# Shaping an antibody against a bacterial HMA domain

The target was a small bacterial protein with a heavy-metal-associated (HMA) domain, a fold known for binding metal ions. The binder, an antibody Fv, was aimed at a site formed by two helices and the loops that follow them.

Target sequence: MTGTIQYAVPGMHCGHCERAVKEELAAVAGVSAVDVDLETKLVTVSGDALDDRPLRAAIEAAGYDAA

Starting Fv: VH: EVQLQQSGPELVKPGASVKISCKASGYDFTKYAMNWVKQSHGKNLEWIGLIRPKLDFTRYNQKFKGKATLTVDKSSRTAYMELLSLTSEDSAVYYCARGLHKGYPGGVWGAGTTVTVSS VL: DIQMTQTTSSLSASLGDRVTISCRASQDVEEILHWYQQKPDGTVNLLIFYADELESGVPSRFSGSGSGTDYSLTISNLEQEDIATYFCQQSISRSRTFGGGTKLEIK

Computed backbone of the complex, before any changes:
Amino acid sequence: MTGTIQYAVPGMHCGHCERAVKEELAAVAGVSAVDVDLETKLVTVSGDALDDRPLRAAIEAAGYDAA
Amino acid sequence: EVQLQQSGPELVKPGASVKISCKASGYDFTKYAMNWVKQSHGKNLEWIGLIRPKLDFTRYNQKFKGKATLTVDKSSRTAYMELLSLTSEDSAVYYCARGLHKGYPGGVWGAGTTVTVSS
Amino acid sequence: DIQMTQTTSSLSASLGDRVTISCRASQDVEEILHWYQQKPDGTVNLLIFYADELESGVPSRFSGSGSGTDYSLTISNLEQEDIATYFCQQSISRSRTFGGGTKLEIK
């Protein structure tokens, strides 16, 4: 099913951070779009059959914690 | 120092399989994805896929689904790629390459493993 | 898949020259684009990541620029050690893809 999952990633402070998070999330199964808002520190992941566990692992692989 | 040590060259017959290794040292193996890349004819680079050792998650280029299988052994900090049902089209140099991680020096590539498929 | 095109397959220049290698994506890659150097012995080094960020230990005569679909790698003050093939690579999509490479030779 198509859906969205949103993560708070408070450690993101710059465009480099946004690119790292997008790169790692793009490799996760089912992801079709990633939106990063550096002011709110929210990462919105859109896709089909999204699984919380690999998405959080991707954010951690980018160097950040998802709240 | 970060190093990726790949297994030695392989000469194999068509229809066989081969499993090549990539041993990592000098960093936390579980923090980085391990990528695999094929280089044909010393020229064209193709991304095969990646594996994240922490959760054993894999992602494959659709072209290589069914051809390549990626695994890790976390205790030995070694990544593996198995290539199945080999043909001459699989003759290439195969690289492992560590992904980028914020706060650490960038990607590191292994020296490559040559696979030659001949009758 | 996103196609990455390096229209110049080989390039010849003199020591001390400034060269620019181009890379074009079939769609916007949002600066999630990396440059690699492959030496004649097969050794691959990351030079530039995220379009314009210099990897640690890479000489400052290497620089990257671009946005959207058009990216470039610039090498100033060419040295003998810069003989290599240079590849761009996007990582914005599910399938990462490489350009065809640009081989740099020194006259």
């Amino acid at each position: 099913m198509t859906g969205t999952i949103q993560y708070a990633v408070p450690g993101m402070h710059c465009g480099h951070c946004e690119r790292a998070v997008k790169e790692e999330l793009a490799a996760v199964a089912g992801v079709s779009a990633v939106d990063v808002d550096l002011e709110t520190k929210l990462v919105t992941v859109s896709g089909d059959a999204l699984d919380d566990r690999p998405l959080r692992a991707a954010i951690e692989a980018a160097g950040y914690d998802a709240a | 120092e970060v190093q990726l040590q790949q297994s030695g060259p392989e000469l194999v017959k068509p229809g066989a399989s081969v499993k090549i290794s990539c041993k990592a040292s000098g960093y936390d193996f579980t923090k980085y994805a391990m990528n695999w890349v094929k280089q044909s004819h010393g020229k064209n680079l193709e991304w095969i896929g990646l594996i994240r050792p922490k959760l054993d998650f894999t992602r494959y280029n659709q072209k290589f689904k069914g051809k390549a299988t990626l695994t890790v052994d976390k205790s030995s900090r070694t990544a593996y790629m198995e290539l199945l049902s080999l043909t001459s089209e699989d003759s290439a140099v195969y690289y492992c390459a560590r992904g980028l991680h914020k706060g650490y020096p960038g990607g590191v590539w292994g020296a490559g493993t040559t696979v030659t498929v001949s009758s | 898949d996103i196609q990455m095109t390096q229209t110049t397959s080989s390039l010849s220049a003199s020591l001390g020259d400034r060269v620019t290698i181009s890379c074009r994506a079939s769609q916007d890659v949002e600066e999630i684009l990396h440059w690699y150097q492959q030496k004649p012995d097969g050794t691959v080094n990351l030079l530039i990541f995220y379009a314009d960020e210099l990897e640690s230990g890479v000489p400052s005569r290497f620089s990257g620029s671009g946005s959207g679909t058009d990216y470039s790698l610039t090498i100033s003050n060419l040295e003998q050690e810069d003989i290599a093939t240079y590849f761009c690579q996007q990582s914005i999509s599910r399938s990462r893809t490489f350009g065809g490479g640009t081989k740099l030779e020194i006259k």

All structures and binding outcomes here were computed from modeled complexes, and none was measured. Antibody residues carry a VH or VL label and are numbered sequentially along each chain. Residues without a chain label belong to the target.

In the starting model, VL covered the helix bearing His16, Arg19, Lys22 and Glu23. CDR-H2 reached from Glu24 across to Pro54, Ala57 and Glu60 on the other helix. A script chose the mutations, and each new design was compared with the best so far, called the working design.

## Design 1: VH H101G

The predicted consequence of VH H101G for complex formation was essentially nil. The histidine in CDR-H3 only grazed Ala61, and glycine did the same, so the side chain seemed to contribute little. The starting Fv remained the working design.

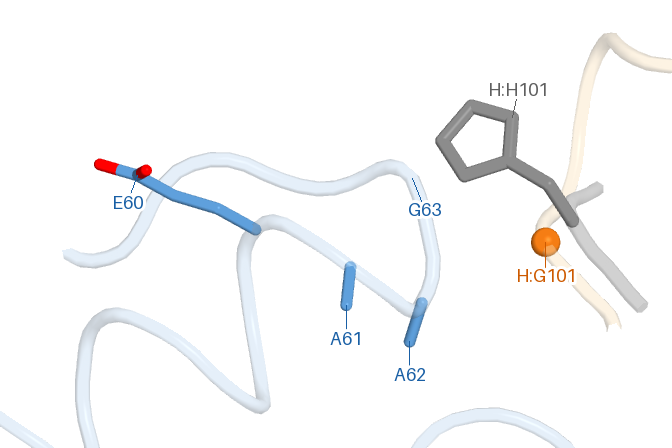
VH H101G near target Glu60, Ala61 and Gly63, with the old side chain gray, the new one orange and target residues blue. These views use one predicted model apiece and draw its polar contacts as dashes; a bond that most other predictions lack is treated as absent in the text.

## Design 2: VH F57Y

With VH F57Y present, predicted binding was enhanced. The CDR-H2 phenylalanine had rested on Pro54. Tyrosine kept that contact, added Val28 and hydrogen-bonded to the backbone of Ala29, its hydroxyl plausibly anchoring the ring to the target loop.

Nearby, VH Arg52 and VH Leu55 picked up packing, while VH Arg59 traded contact with Ala27 for a hydrogen bond to the Val28 backbone. This became the working design.

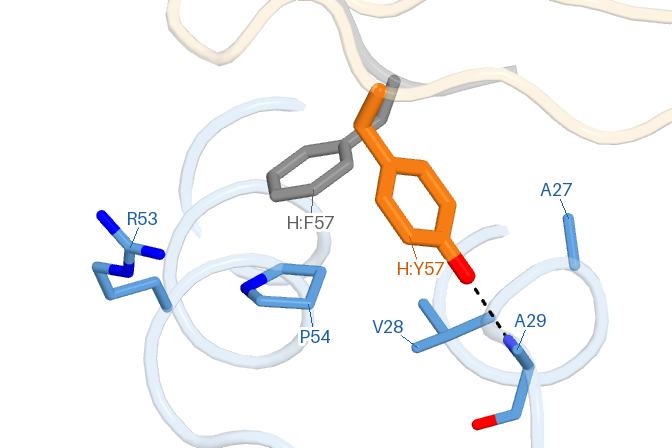
VH F57Y beside target Val28, Ala29 and Pro54.

## Design 3: VH R52Y

The VH R52Y change sharply decreased predicted affinity. This CDR-H2 arginine had formed a salt bridge with Glu24, hydrogen-bonded to its backbone and leaned on Ala58. The tyrosine variant could not be placed reliably on the target, so it was unclear whether lost charge or poor fit was responsible. The mutation was dropped.

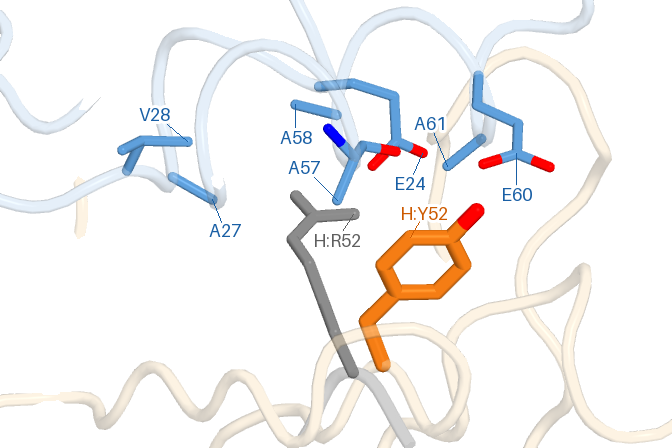
VH R52Y overlaid on the working design's pose, near target Glu24, Ala58 and Ala61.

## Design 4: VL I32W

For VL I32W, the computed result was a large loss in binding. The CDR-L1 isoleucine had nestled against Arg19 and Glu23, whose long side chains offer nonpolar stems to pack on. Tryptophan yielded no trustworthy complex and may simply have been too bulky. Isoleucine stayed.

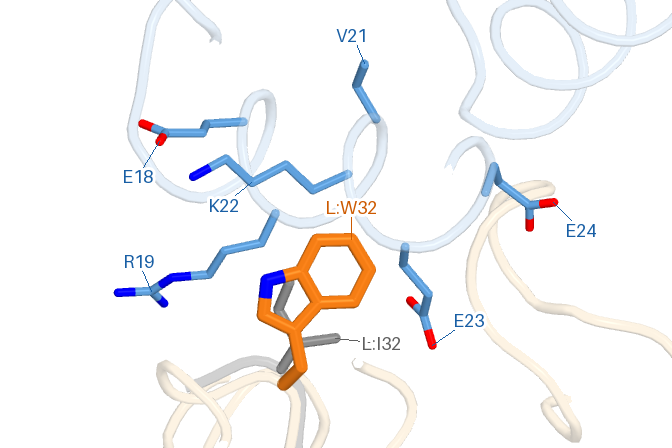
VL I32W overlaid on the working design's pose, near target Arg19, Lys22 and Glu23.

## Design 5: VH K54Y, L55M, Y57F and VL Y50T

In the presence of VH K54Y, L55M and Y57F plus VL Y50T, predicted binding was greatly diminished. The set removed the VH Lys54 salt bridge to Glu60 and the VH Tyr57 hydroxyl, and altered the side chain lying on Arg53 and Pro54. It also took away the ring of VL Tyr50, which had covered the helix from His16 to Glu23.

No dependable binding mode emerged, and no single mutation could be blamed. All were discarded.

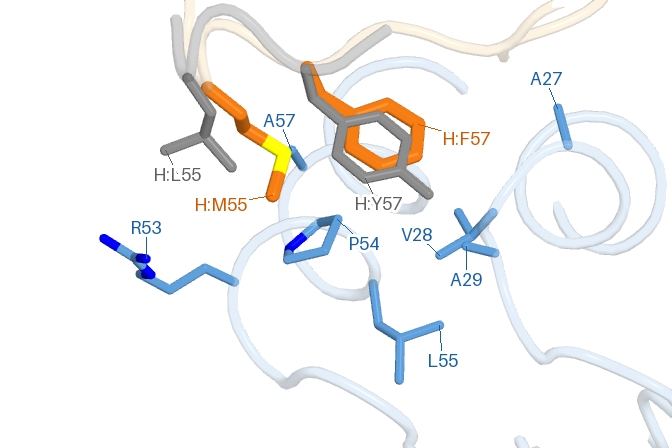
VH Y57F and L55M overlaid on the working design's pose, near target Val28, Ala29, Arg53 and Pro54.

## Design 6: VH L55Y, Y104W, P105L and VL Y50R

Together, VH L55Y, Y104W and P105L and VL Y50R cut predicted affinity steeply. VH Tyr104 and VH Pro105 had made no consistent target contact, though they could have shaped CDR-H3. VH Leu55 and VL Tyr50 had both packed directly on the target.

An arginine so near Arg19 might have been repelled, but the placement was uncertain and the effects inseparable. The working design stood.

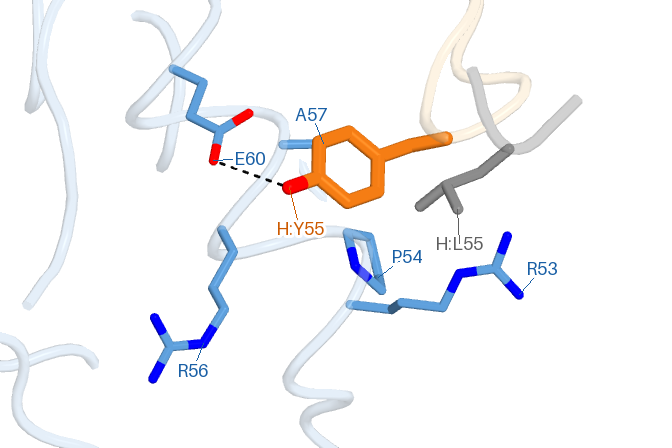
VH L55Y beside target Arg53, Pro54 and Ala57.

## Design 7: VH L55I

VH L55I brought a predicted gain in complex formation. Leucine had touched Arg53 and Pro54, and isoleucine held both while also reaching Ala57. Branching closer to the backbone apparently suited this stretch of helix. VH His101 also settled against Gly63, and the mutation was carried forward.

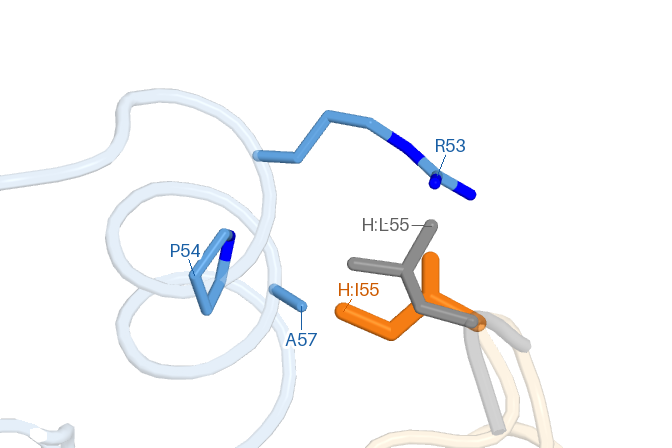
VH L55I against target Arg53, Pro54 and Ala57.

## Design 8: VH R52Y

With VH R52Y on this background, predicted binding appeared about the same. Tyrosine gave up arginine's salt bridge but hydrogen-bonded to both the side chain and backbone of Glu24. Its ring spread over Ala57, Ala58 and Ala61, perhaps making up for the lost charge.

Only VH L55I separated this from design 3, so tolerance for tyrosine seemed to depend on that neighbor, although the contacts did not show why. Arginine stayed in the working design.

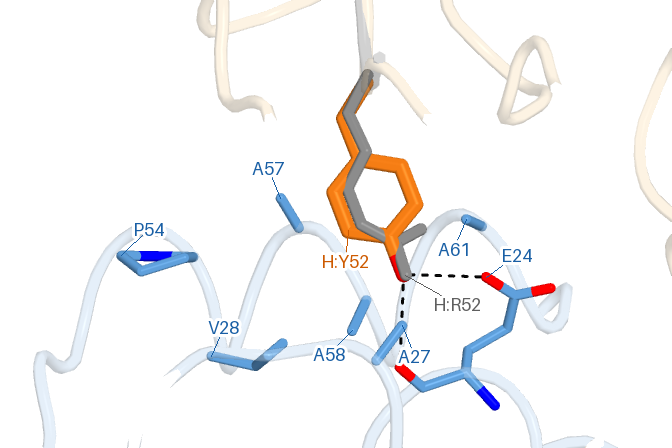
VH R52Y among target Glu24, Ala57, Ala58 and Ala61.

## Design 9: VL Y50S

The VL Y50S change lowered modeled affinity drastically. In CDR-L2, tyrosine had lain across His16, Arg19, Ala20 and Glu23 and hydrogen-bonded to Glu23. Serine reached only Arg19, through packing and a hydrogen bond from its own backbone. VL Glu53 also lost its hydrogen bond to His16.

A hydroxyl without the ring's length and surface was apparently a poor substitute, and tyrosine was retained.

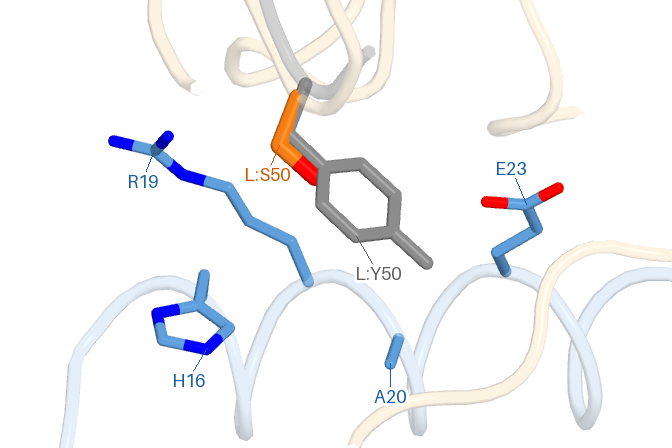
VL Y50S facing target His16, Arg19, Ala20 and Glu23.

## Design 10: VL I32L

The computed effect of VL I32L was a severe loss of binding. Isoleucine had fitted among Arg19, Lys22 and Glu23, whereas leucine gave no reliable complex. Since the two are the same size, bulk alone could not explain both this result and that of tryptophan. The position probably depended on isoleucine's particular shape, and the mutation was set aside.

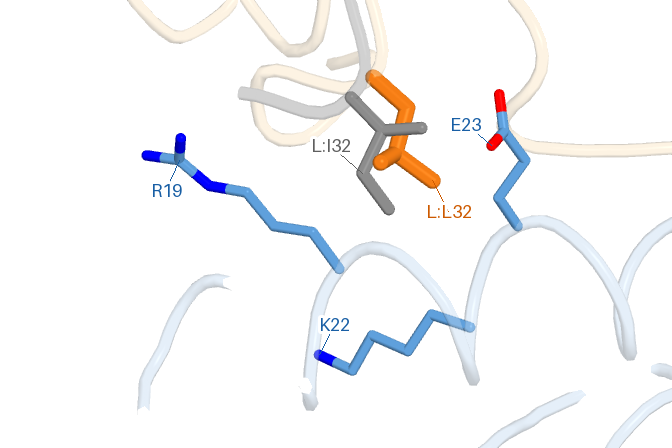
VL I32L beside target Arg19, Lys22 and Glu23.

## Design 11: VH L50G

In the presence of VH L50G, predicted binding was diminished. The leucine at the base of CDR-H2 had only brushed Ala27. Glycine made no lasting contact, and VL Arg94 moved against Ala27 instead. Such small contact changes hardly explained the loss, so leucine may have been supporting the surrounding loops. It was left in place.

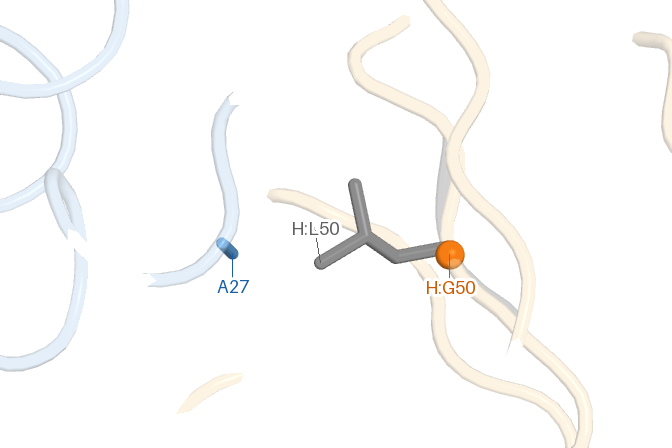
VH L50G near target Ala27.

## Design 12: VH R52E

Within the binder, VH R52E decreased predicted affinity. Arginine's salt bridge and backbone hydrogen bond with Glu24 vanished, as did its packing on Ala58. Glutamate put a negative charge close to Glu24, where repulsion likely added to the cost. The working design was unchanged.

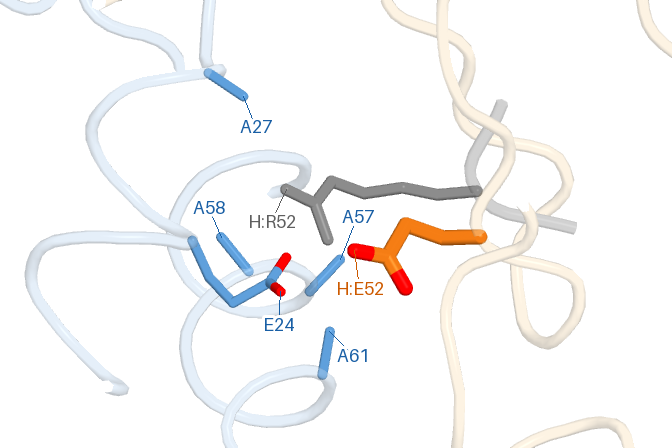
VH R52E near target Glu24 and Ala58.

## Design 13: VH H101R

For VH H101R, the prediction was a gain in binding. Histidine had by now been resting on Ala61 and Gly63. Arginine preserved that packing and added a hydrogen bond to the backbone of Glu60.

Helix ends expose backbone carbonyls, which suit a long, positively charged donor. That would explain why arginine helped where glycine had made no difference. This became the working design.

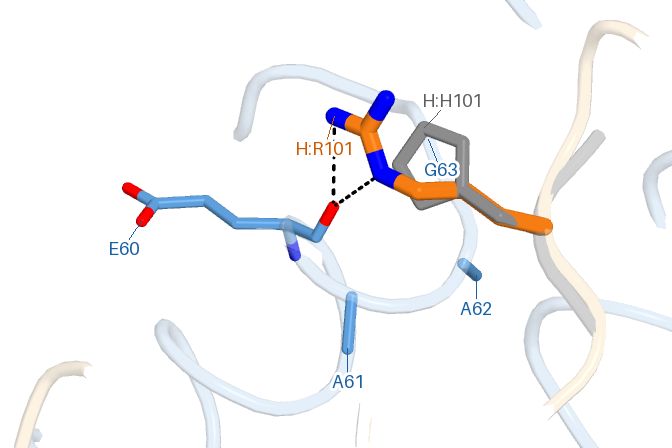
VH H101R beside target Glu60, Ala61 and Gly63.

## Design 14: VH R52Y

With VH R52Y added to the new working design, modeled binding appeared largely unaffected. Tyrosine again replaced arginine's salt bridge with a hydrogen bond to Glu24, kept the backbone bond and covered Ala57, Ala58 and Ala61. VL Arg96 now formed its own salt bridge with Glu24, and VH Arg59 packed against Val28. The exchange looked even, and it was not adopted.

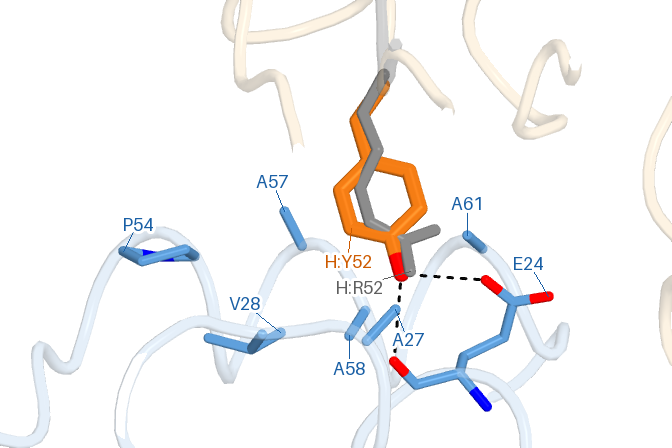
VH R52Y with target Glu24, Val28, Ala57, Ala58 and Ala61.

## Design 15: VH L50N, R52K and VL E53G, R96G

Combining VH L50N and R52K with VL E53G and R96G greatly reduced predicted affinity. VH Arg52 had gripped Glu24, and VL Glu53 had hydrogen-bonded to His16. VH Leu50 and VL Arg96 had only skimmed the target around Ala27.

Lysine conserved the charge, but the variant found no convincing orientation. The loss could not be assigned to any one mutation, and none was kept.

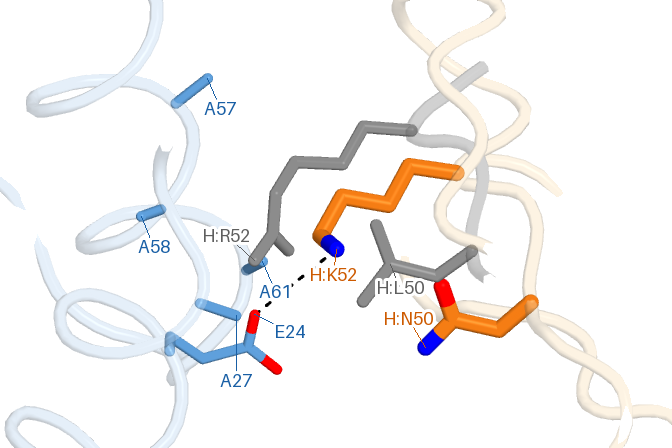
VH R52K and L50N near target Glu24, Ala27 and Ala58.

## Design 16: VH R101N

VH R101N came with a large predicted loss in complex formation. Arginine had bonded to the Glu60 backbone and packed on Ala61 and Gly63. The shorter asparagine bonded to the Ala61 backbone instead and lost Gly63.

Reach and charge may both have mattered, but the contacts did not explain so steep a drop, given that glycine had earlier matched histidine. Arginine remained.

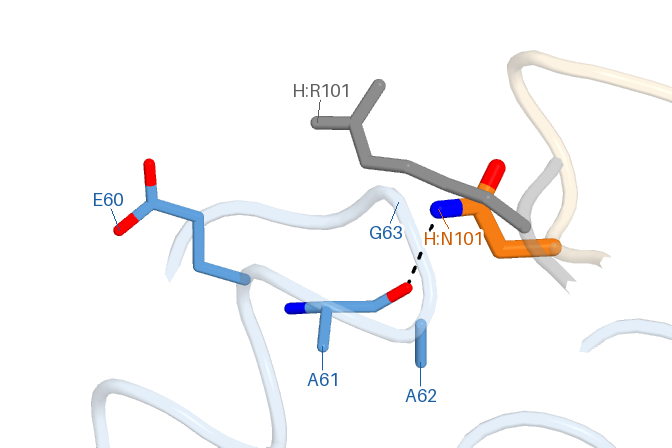
VH R101N beside target Glu60, Ala61 and Gly63.

## Design 17: VH R52Y and VL I92F, R94N, S95P

In the presence of VH R52Y and VL I92F, R94N and S95P, predicted binding was enhanced. VH Tyr52 hydrogen-bonded to the side chain and backbone of Glu24 and packed on Ala58 and Ala61, while VL Arg96 took over the salt bridge. VH Arg59 swapped packing on Ala27 for a bond to the Val28 backbone, and VL Tyr50 lost a backbone bond to Arg19.

In CDR-L3, VL positions 92 and 94 only grazed the area around Ala26 before and after, and VL position 95 stayed out of steady contact. Since VH R52Y alone had been neutral, the VL mutations presumably contributed, perhaps through loop shape, but none was isolated. The whole set was carried forward.

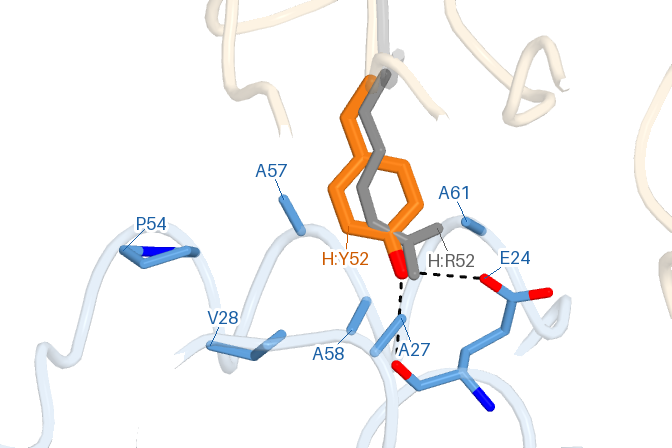
VH R52Y near target Glu24, Ala58 and Ala61.

## Design 18: VH Y57F

The VH Y57F change decreased predicted affinity. Phenylalanine still packed on Val28 and Pro54 but could not hydrogen-bond to the Ala29 backbone, and VH Arg59 regaining contact with Ala27 did not compensate. Mirroring design 2, this pointed to the hydroxyl as tyrosine's advantage. Tyrosine was kept.

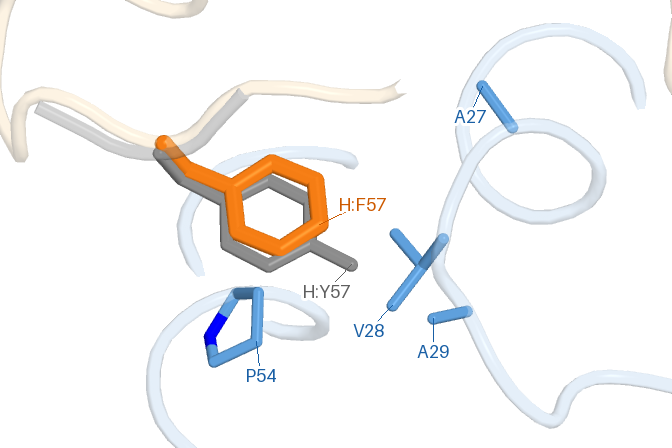
VH Y57F beside target Val28, Ala29 and Pro54.

## The final design

Design 17 was the overall best, with a confidently modeled interface and far better predicted binding than the start. It carried VH R52Y, L55I, F57Y and H101R, together with VL I92F, R94N and S95P.

Final Fv: VH: EVQLQQSGPELVKPGASVKISCKASGYDFTKYAMNWVKQSHGKNLEWIGLIYPKIDYTRYNQKFKGKATLTVDKSSRTAYMELLSLTSEDSAVYYCARGLRKGYPGGVWGAGTTVTVSS VL: DIQMTQTTSSLSASLGDRVTISCRASQDVEEILHWYQQKPDGTVNLLIFYADELESGVPSRFSGSGSGTDYSLTISNLEQEDIATYFCQQSFSNPRTFGGGTKLEIK

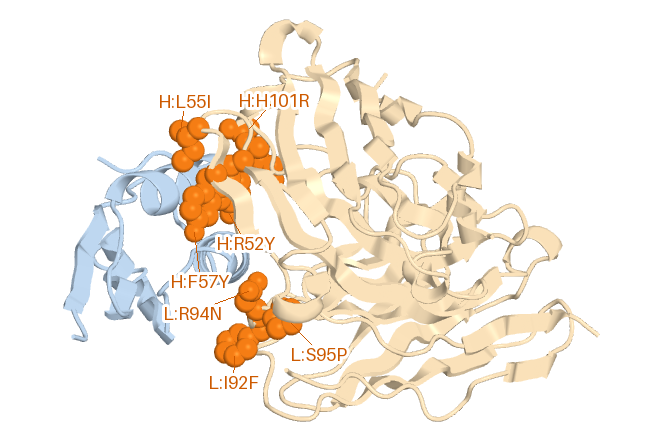
The whole final complex, with the target pale blue, the binder pale orange and side chains that differ from the start shown as orange spheres.

## What this target wants from a binder

Along the His16 to Glu23 helix, the predictions favored a broad, hydrogen-bonding tyrosine at VL 50 and isoleucine's shape at VL 32. Polar partners surrounded them: VL His34 and VL Ser91 for Glu23, VL Glu30 for Lys22, and VL Glu53 for His16.

Elsewhere, they favored isoleucine at VH 55 against Pro54 and Ala57, and side chains able to reach exposed target backbone, namely tyrosine at VH 57 and arginine at VH 101. Glu24 was best served by a donor at VH 52, either arginine or, with VH Ile55 present, tyrosine backed by VL Arg96. VH Lys54 paired with Glu60, though it was never varied alone.

The predictions argued against a negative charge beside Glu24, leucine or tryptophan at VL 32, losing the VH Tyr57 hydroxyl, and shortening VL Tyr50, VH Arg101 or even the barely contacting VH Leu50.